The target was a HIT domain-containing protein from Mesangiospermae.

Target sequence: MAAALVSSLSLLRTSRLALPYATRSIAFSHLSLGSLTASFTPLRPQRFVRHITASSNEEAAAKTAVDTGGPTIFDKIIAKEIPSDIVYEDDKVLAFRDINPQAPVHILIIPKLRDGLTQLSKAEARHGEILGQLLYASKIVAEKEGIAEGFRVVINNGPDACQSVYHLHLHVIGGRQLKWPPG

Starting binder: MTKKEYVELIMKNAKAVRKEVEKRAGKSPRKGEKVFKEMVLAEAKKEGIEITEEELDLLLYGVMASRNEKQLERFLDSPAFKKMMKRIANQ

This is the structural model for those sequences.
């Protein structure tokens, strides 16, 4: 009971319930209701839970996302162990809809075999063929999705480009007017 | 609560969790992943629950699938999610 209620409040943290009434009290609160570093200011609830600062967790998440070379969620998509909306597939390349799209068309294109390609900056000369196949697949996908009149192909490399899955992937984005500059 | 109950609570509230992540992180996938993992790990720690990185990645995928009820249902019925839940139930 108490744990379920606290989990609901903490995970869901409704802005109305947490902010308007408890802001003054929670800033000094012993309950540690939401330590989360939000964009609102009252949070520095001291070391405690709830007053958890994001900085140490940020570094831990970034480290884990970058260094293992181990399995990623894309391995489960390739193995068909979780569902995806596949747009194009051949023996080396898989293209599927992003589960959290940022445009009316947002497709990810990946090599089925990672072959050390956690990110573009790890590519070697021997990867030229698969890189060409990935880029060619982006053209195929753009045609299939009816966005040949305007699409963008994006590869995010590393933390400063917001890479979060370390299996090389191209984004094909379109279906609306795209903004300039790109970033 | 148990790990199984915690994971079920997350998925039962997946849409609300997704919206809270978006509220804190905007549209950045890296920041969204970070915020999600921090929220889930902080609450799990209070309950004495250990969640692996693979489990966090699956849970995040399911939370994002909640944008479409059919996609969420397909995820909950997937081999990977069922295998995780079976493993958790045996702990």
């Amino acid at each position: 009971m108490a744990a379920a209620l606290v989990s609901s409040l903490s995970l869901l943290r409704t802005s109305r319930l947490a902010l308007p009434y408890a802001t003054r009290s929670i800033a000094f609160s012993h309950l540690s209701l939401g330590s989360l570093t939000a964009s609102f200011t009252p949070l520095r609830p001291q070391r405690f839970v709830r007053h958890i600062t994001a900085s140490s967790n940020e570094e831990a998440a970034a480290k884990t996302a970058v260094d293992t070379g181990g399995p990623t969620i894309f391995d489960k998509i390739i193995a068909k162990e979780i569902p995806s909306d596949i747009v194009y597939e051949d023996d080396k390349v898989l293209a599927f809809r992003d589960i959290n799209p940022q445009a009316p068309v947002h497709i990810l294109i990946i090599p089925k075999l990672r072959d050390g390609l956690t990110q573009l900056s790890k590519a070697e000369a021997r990867h030229g063929e698969i890189l060409g196949q990935l880029l060619y697949a982006s053209k195929i996908v753009a045609e299939k999705e009816g966005i040949a009149e305007g699409f963008r192909v994006v590869i995010n490399n590393g933390p400063d480009a917001c890479q979060s899955v370390y299996h090389l992937h191209l984004h094909v984005i379109g279906g609306r007017q795209l903004k300039w500059p790109p970033g | 609560m148990t790990k199984k109950e915690y994971v079920e609570l997350i998925m039962k509230n997946a849409k609300a969790v997704r919206k809270e992540v978006e509220k804190r992180a905007g549209k950045s996938p890296r920041k969204g992943e970070k915020v999600f993992k921090e929220m889930v790990l902080a609450e799990a720690k209070k309950e004495g629950i250990e969640i692996t990185e693979e489990e966090l990645d699956l849970l995040l995928y399911g939370v994002m699938a909640s944008r479409n009820e059919k996609q969420l249902e397909r995820f909950l019925d997937s081999p990977a999610f069922k295998k995780m839940m079976k493993r958790i139930a045996n702990q």

Every structure and every mutation's effect described here was predicted by computer, not measured.

The first mutant carried Lys27→Asn and Tyr61→Leu. Of the two designs, the starting baseline was by far the better predicted binder. Its Tyr61, on helix 3, lay against the target's Ile73, Ile77, Ile82 and Ile99 and hydrogen-bonded to the backbone of Pro83, while its loop residue Lys27 met target Gln102. The mutant could not be docked reliably. Leucine is smaller than tyrosine and has no hydroxyl, which may have mattered, though either mutation could have been responsible.

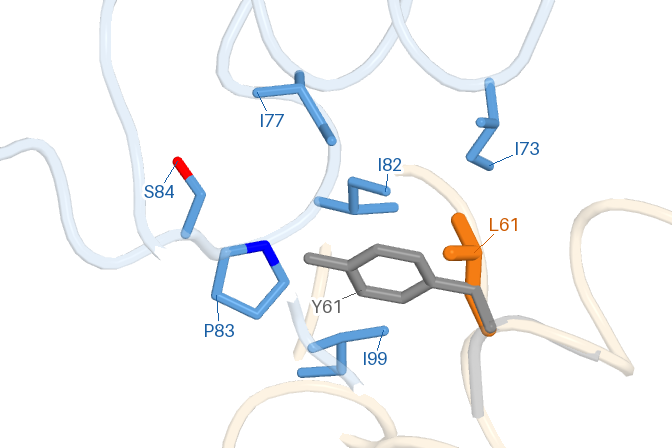
Tyr61→Leu overlaid on the baseline pose, with the old side chain gray, the new one orange, and target residues including Ile73, Ile82 and Ile99 blue. The close-ups each come from a single predicted structure, whose polar contacts are dashed; the discussion ignores those that don't recur across predictions.

When Lys23→Arg and Lys27→Ile were introduced into the baseline, predicted binding declined sharply. Binder Lys23, on helix 1, had no stable contact, whereas Lys27 had rested on target Gln102. Again no dependable pose emerged, perhaps because a long, flexible lysine suited that polar neighbour better.

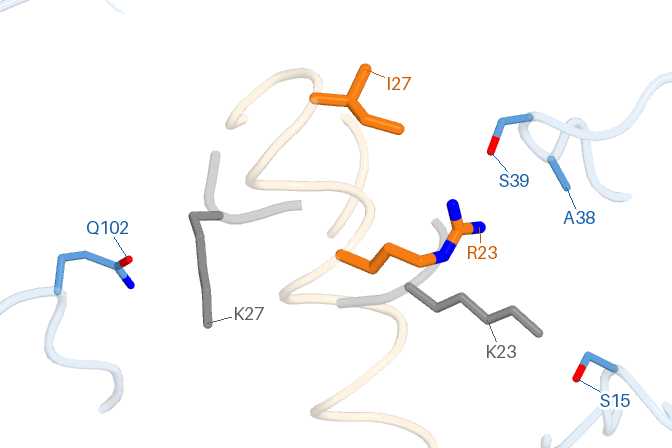
Lys27→Ile and Lys23→Arg overlaid on the baseline pose, with target Ser15, Ala38, Ser39 and Gln102.

Should Arg24→Asn and Pro79→Gly be made, the prediction went, recognition would deteriorate. Binder position 24, on helix 1, had no lasting contact in either form. On helix 5, Pro79 had leaned on target Glu81, which glycine only grazed in a shifted pose. Losing the proline ring plausibly cost both contact surface and rigidity.

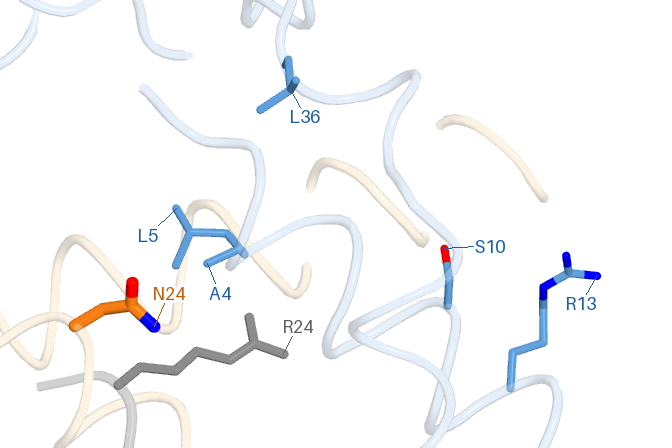
Arg24→Asn, with target Ala4, Leu5, Ser10 and Arg13.

Checked in silico, Ala16→Lys with Glu20→Trp looked like an upgrade, and became the baseline. Both sat on binder helix 1. Ala16 had just brushed target Leu12; as the pose adjusted, the longer lysine reached target Ala18. Neither Glu20 nor Trp20 had a consistent partner in this comparison, and the gain could not be assigned to either mutation alone.

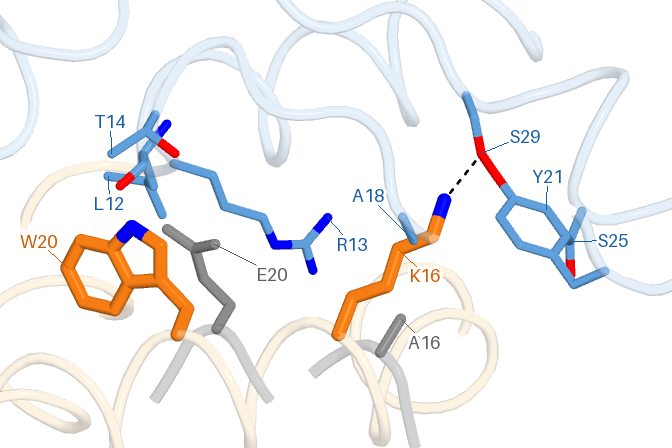
Ala16→Lys and Glu20→Trp, with target Leu12, Arg13, Ala18 and Tyr21.

Between the baseline and a mutant with Met1→Ile and Lys23→Arg, the better predicted binder was the baseline. The binder's terminal Met1 had nestled against target Leu5, but isoleucine merely skimmed target Arg24 in a different pose. Binder position 23 stayed unengaged. Flexible methionine may have fitted that leucine better than a branched side chain could.

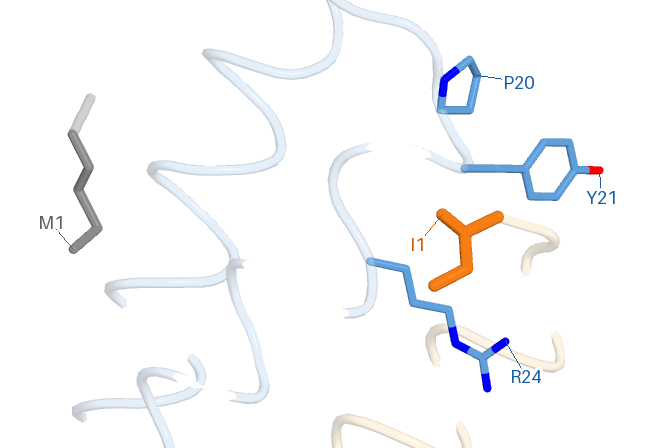
Met1→Ile, with the baseline overlaid on the mutant pose beside target Pro20, Tyr21 and Arg24.

With Gln71→Arg and Arg74→Lys in helix 4, modelled binding declined. Binder Gln71 had lightly touched target Asp85 and Ile99, while Arg74 lay on target Pro83 and formed a salt bridge with Asp85. In the shifted pose, Arg71 took over the bridge, Lys74 kept only Pro83, and binder Phe75 also reached that proline. Moving the salt bridge was apparently not an even trade.

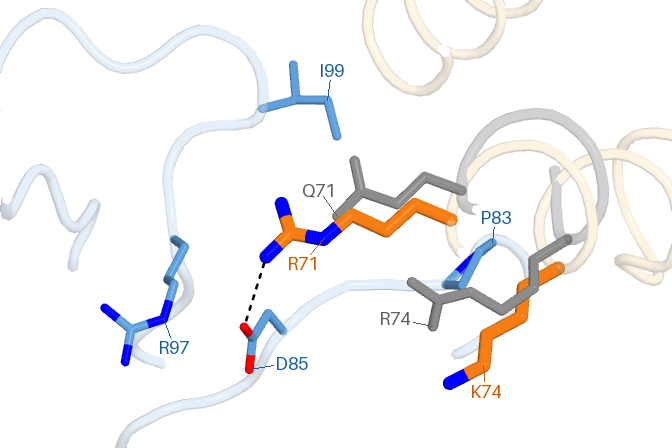
Gln71→Arg and Arg74→Lys, with target Pro83, Asp85, Arg97 and Ile99.

Were Glu50→Asp and Glu54→Tyr made, recognition was predicted to deteriorate severely. Binder Glu50 sat in a loop without a regular partner, but Glu54, on helix 3, pressed against target Lys76 in a salt bridge. The mutant found no convincing pose. Neutral tyrosine cannot replace that charge pair, making it the likelier culprit.

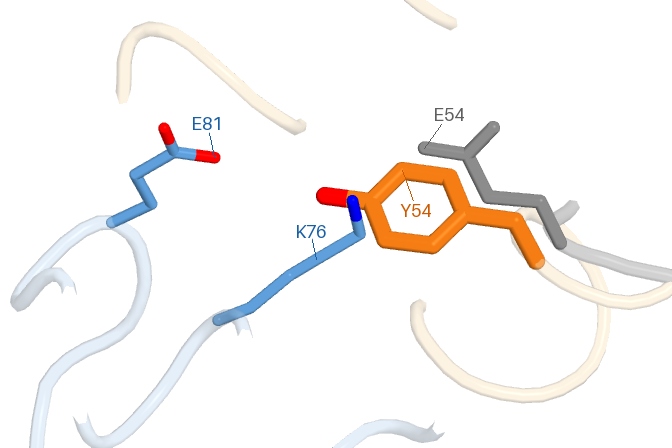
Glu54→Tyr overlaid on the baseline pose, with target Lys76 and Glu81.

On the computer, Glu5→Met with Glu53→Met looked like a downgrade. These binder positions, on helices 1 and 3, had no persistent target contact before or after. The binder docked differently with two negative charges replaced by greasy side chains, but the contacts did not explain why.

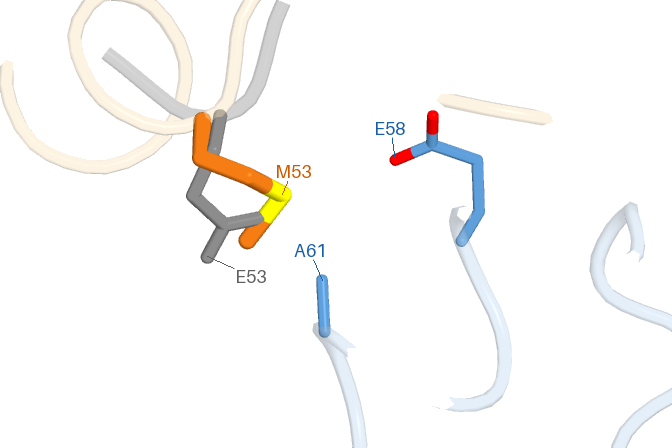
Glu53→Met, with the baseline overlaid on the mutant pose beside target Glu58 and Ala61.

Set against a mutant with Arg30→Glu and Lys46→Glu, the baseline was much the better predicted binder. Both mutations reversed charges on helix 2. Arg30 had covered target Pro159 and Cys162 and hydrogen-bonded to the Gln163 backbone; glutamate kept only Cys162. Previously unengaged, binder position 46 gained a salt bridge to target Arg47 in a different pose, which evidently did not compensate.

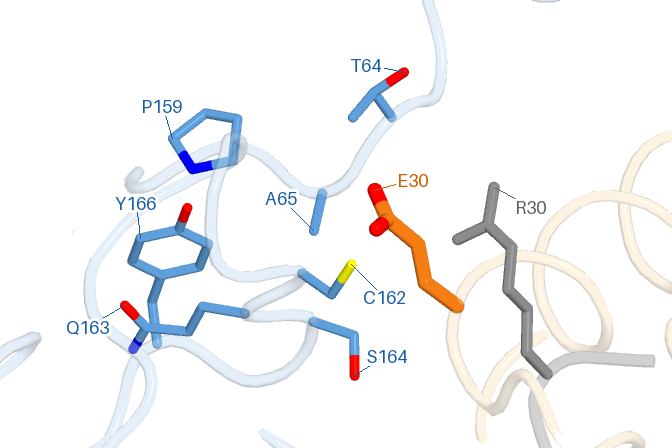
Arg30→Glu, with target Pro159, Cys162, Gln163 and Ser164.

When Glu33→Ala and Gln71→His were introduced, predicted binding improved, and both were kept in the baseline. On helix 2, alanine gave up a faint contact with target Ser164. His71 replaced glutamine's glancing contacts by settling against target Pro83 and Ile99 and hydrogen-bonding to the Pro83 backbone. Binder Phe75 also met Pro83 as the pose moved. A compact ring able to both pack and hydrogen-bond seemed to suit this spot, although histidine was never tested alone.

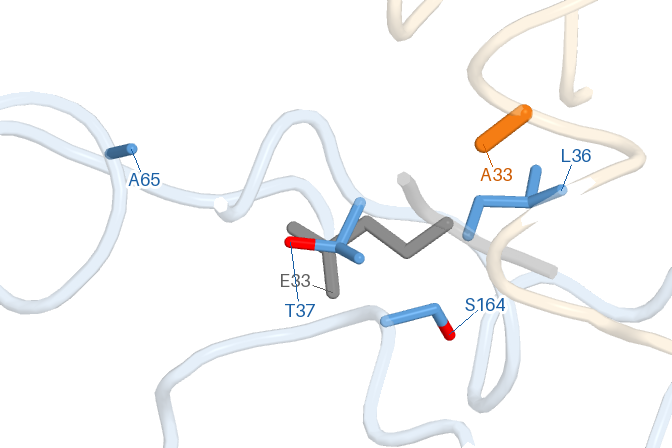
Glu33→Ala, with target Leu36, Thr37, Ala65 and Ser164.

Should Glu8→Lys and Ala89→Glu be made, recognition was expected to deteriorate greatly. Binder position 8, on helix 1, had no firm contact either way. On helix 5, Ala89 had also been free, whereas Glu89 met target Arg13 and formed a salt bridge with target Arg16. That pairing came with a different pose, so it may have favored a poorer overall arrangement.

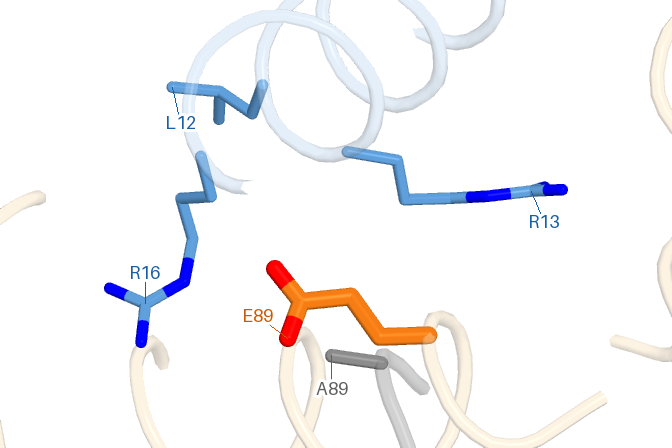
Ala89→Glu, with the baseline overlaid on the mutant pose beside target Leu12, Arg13 and Arg16.

In silico, Glu8→Lys with Arg30→Gln came out as a downgrade. Binder Lys8 again found no partner. Where Arg30 had spanned target Pro159 and Cys162, the shorter glutamine held only Pro159, and the binder docked differently. Either the reduced contact or the charge reversal could have contributed.

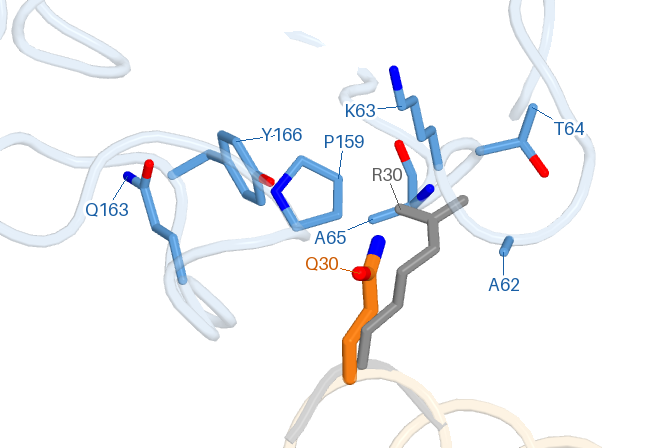
Arg30→Gln, with the baseline overlaid on the mutant pose beside target Pro159, Gln163 and Tyr166.

Of the baseline and a mutant with Lys15→Leu and Trp20→Met, the baseline was predicted to bind far better. Binder position 15, on helix 1, stayed out of regular contact. Trp20 by now lay against target Ala2 and Leu5, while methionine met target Ser8 instead. As the pose shifted, binder His71 lost its hydrogen bond to target Pro83 and its contact with Ile99, and binder Arg67 swapped a hydrogen bond to target Asn100 for one to the Ile99 backbone. The broad tryptophan ring may have helped hold distant contacts in place.

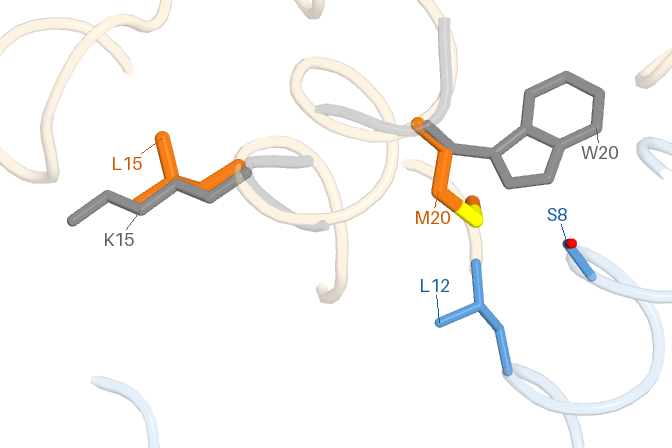
Trp20→Met and Lys15→Leu, with the baseline overlaid on the mutant pose beside target Ser8 and Leu12.

Once Asn13→Glu and Lys46→Ala were introduced, computed binding fell steeply. On helix 1, Asn13 had grazed target Leu12, whereas Glu13 sat against target Ser7 in a different pose. Ala46 removed a positive charge close to target Arg13, but any relief from repulsion was apparently outweighed.

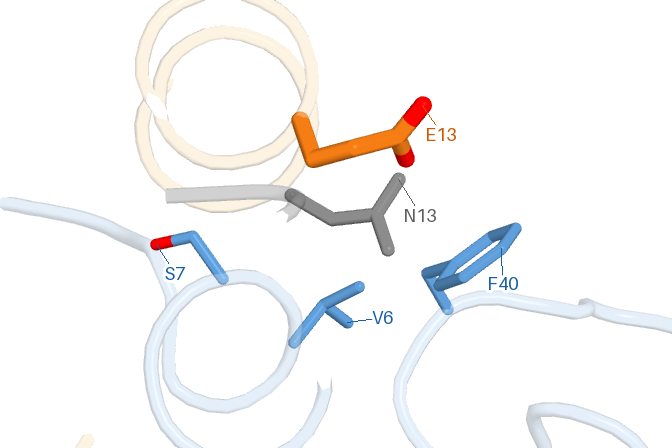
Asn13→Glu, with the baseline overlaid on the mutant pose beside target Val6, Ser7 and Phe40.

If Ala33→Asn and Glu53→Met were made, recognition was forecast to deteriorate badly. Neither binder position had held a stable target contact, yet the mutant could not be placed with any certainty. The contacts offered no explanation, though both mutants containing Met53 had now lost ground.

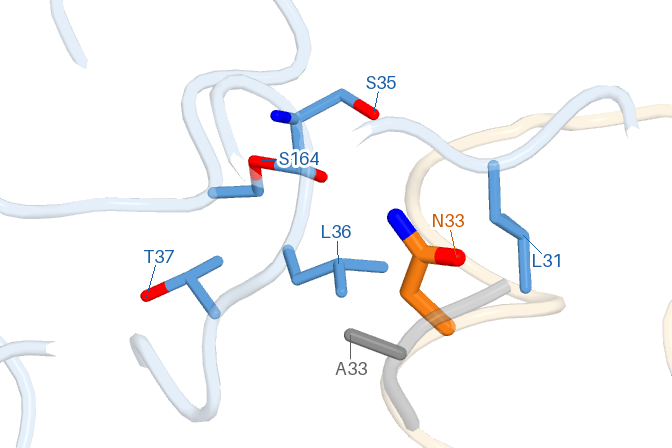
Ala33→Asn overlaid on the baseline pose, with target Leu36, Thr37 and Ser164.

Checked computationally, Tyr61→Phe with Arg67→Pro looked like a major downgrade. Binder Tyr61 had engaged target Ile73, Ile82, Ile99 and the Pro83 backbone, and Arg67 had hydrogen-bonded to target Asn100. No reliable pose remained. Phenylalanine lacks the hydrogen-bonding hydroxyl, while proline cannot replace arginine's bond and may have distorted helix 3. Their effects could not be separated.

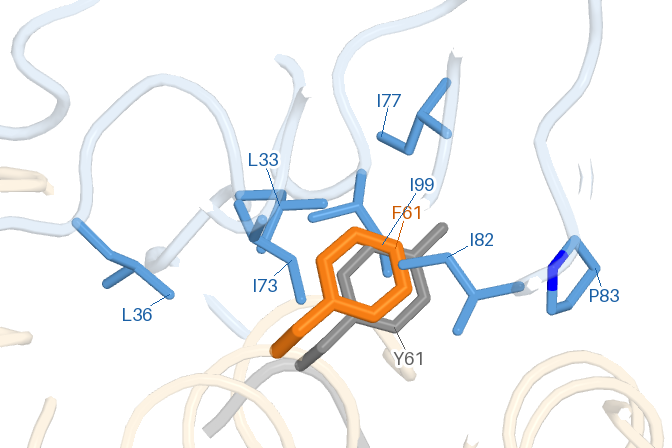
Tyr61→Phe overlaid on the baseline pose, with target Ile73, Ile82, Pro83 and Ile99.

Between the baseline and a mutant with Ser28→Asn and Arg30→Gln, the better predicted binder was the mutant, so both mutations were kept. The binder's loop residue Ser28 had hardly reached target Cys162; now Asn28 and Gln30 both rested on it. In the shifted pose, position 30 let go of target Pro159, and Trp20 of target Leu5. Gln30 had fared worse alongside Lys8 on the same baseline, so the accompanying mutation mattered, with Asn28 perhaps making up for glutamine's shorter reach.

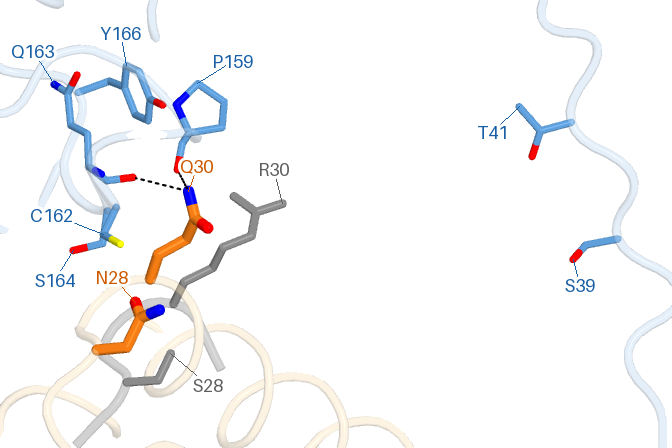
Arg30→Gln and Ser28→Asn, with target Pro159, Cys162, Gln163 and Ser164.

That mutant was the best design overall, with a confidently modelled interface and far better predicted binding than the start. It carried Ala16→Lys, Glu20→Trp, Ser28→Asn, Arg30→Gln, Glu33→Ala and Gln71→His.

Final binder: MTKKEYVELIMKNAKKVRKWVEKRAGKNPQKGAKVFKEMVLAEAKKEGIEITEEELDLLLYGVMASRNEKHLERFLDSPAFKKMMKRIANQ

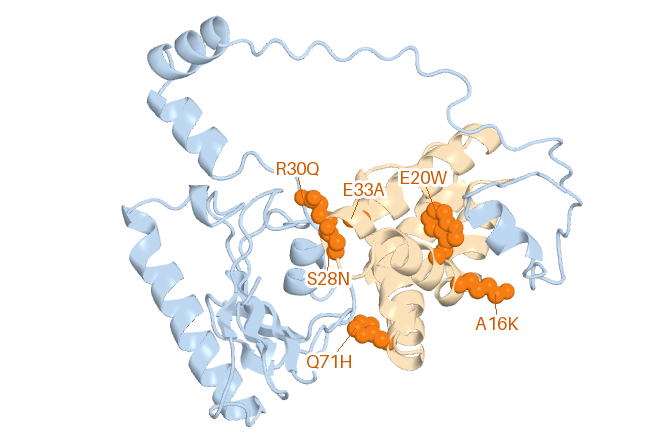
The final complex, with the target pale blue, the binder pale orange, and side chains that differ from the start as orange spheres.

Against this target, the predictions favored a binder that covered the hydrophobic patch of Ile73, Ile82 and Ile99. Binder Tyr61 supplied an aromatic ring and a hydrogen bond there, supported by nonpolar Met64, Ala65 and Phe75. Around that centre, they favored a hydrogen-bonding ring at binder position 71 beside target Pro83, acidic Glu54 opposite target Lys76, basic Arg74 opposite target Asp85, and Pro79 and Ala80 against target Glu81. Long, polar Lys27 and Arg67 met target Gln102 and Asn100, respectively. Elsewhere, the preferred binder placed bulky Trp20 against target Val6 and Ser7, and amides at positions 28 and 30 against target Cys162.

Because mutations came in pairs, the warnings about single positions remained tentative. The predictions disfavored mutants that replaced binder Tyr61, Lys27, Glu54 or Trp20, put proline into helix 3, made position 30 acidic, or traded Glu53 for methionine. They also disfavored new salt bridges that came at the price of the established pose.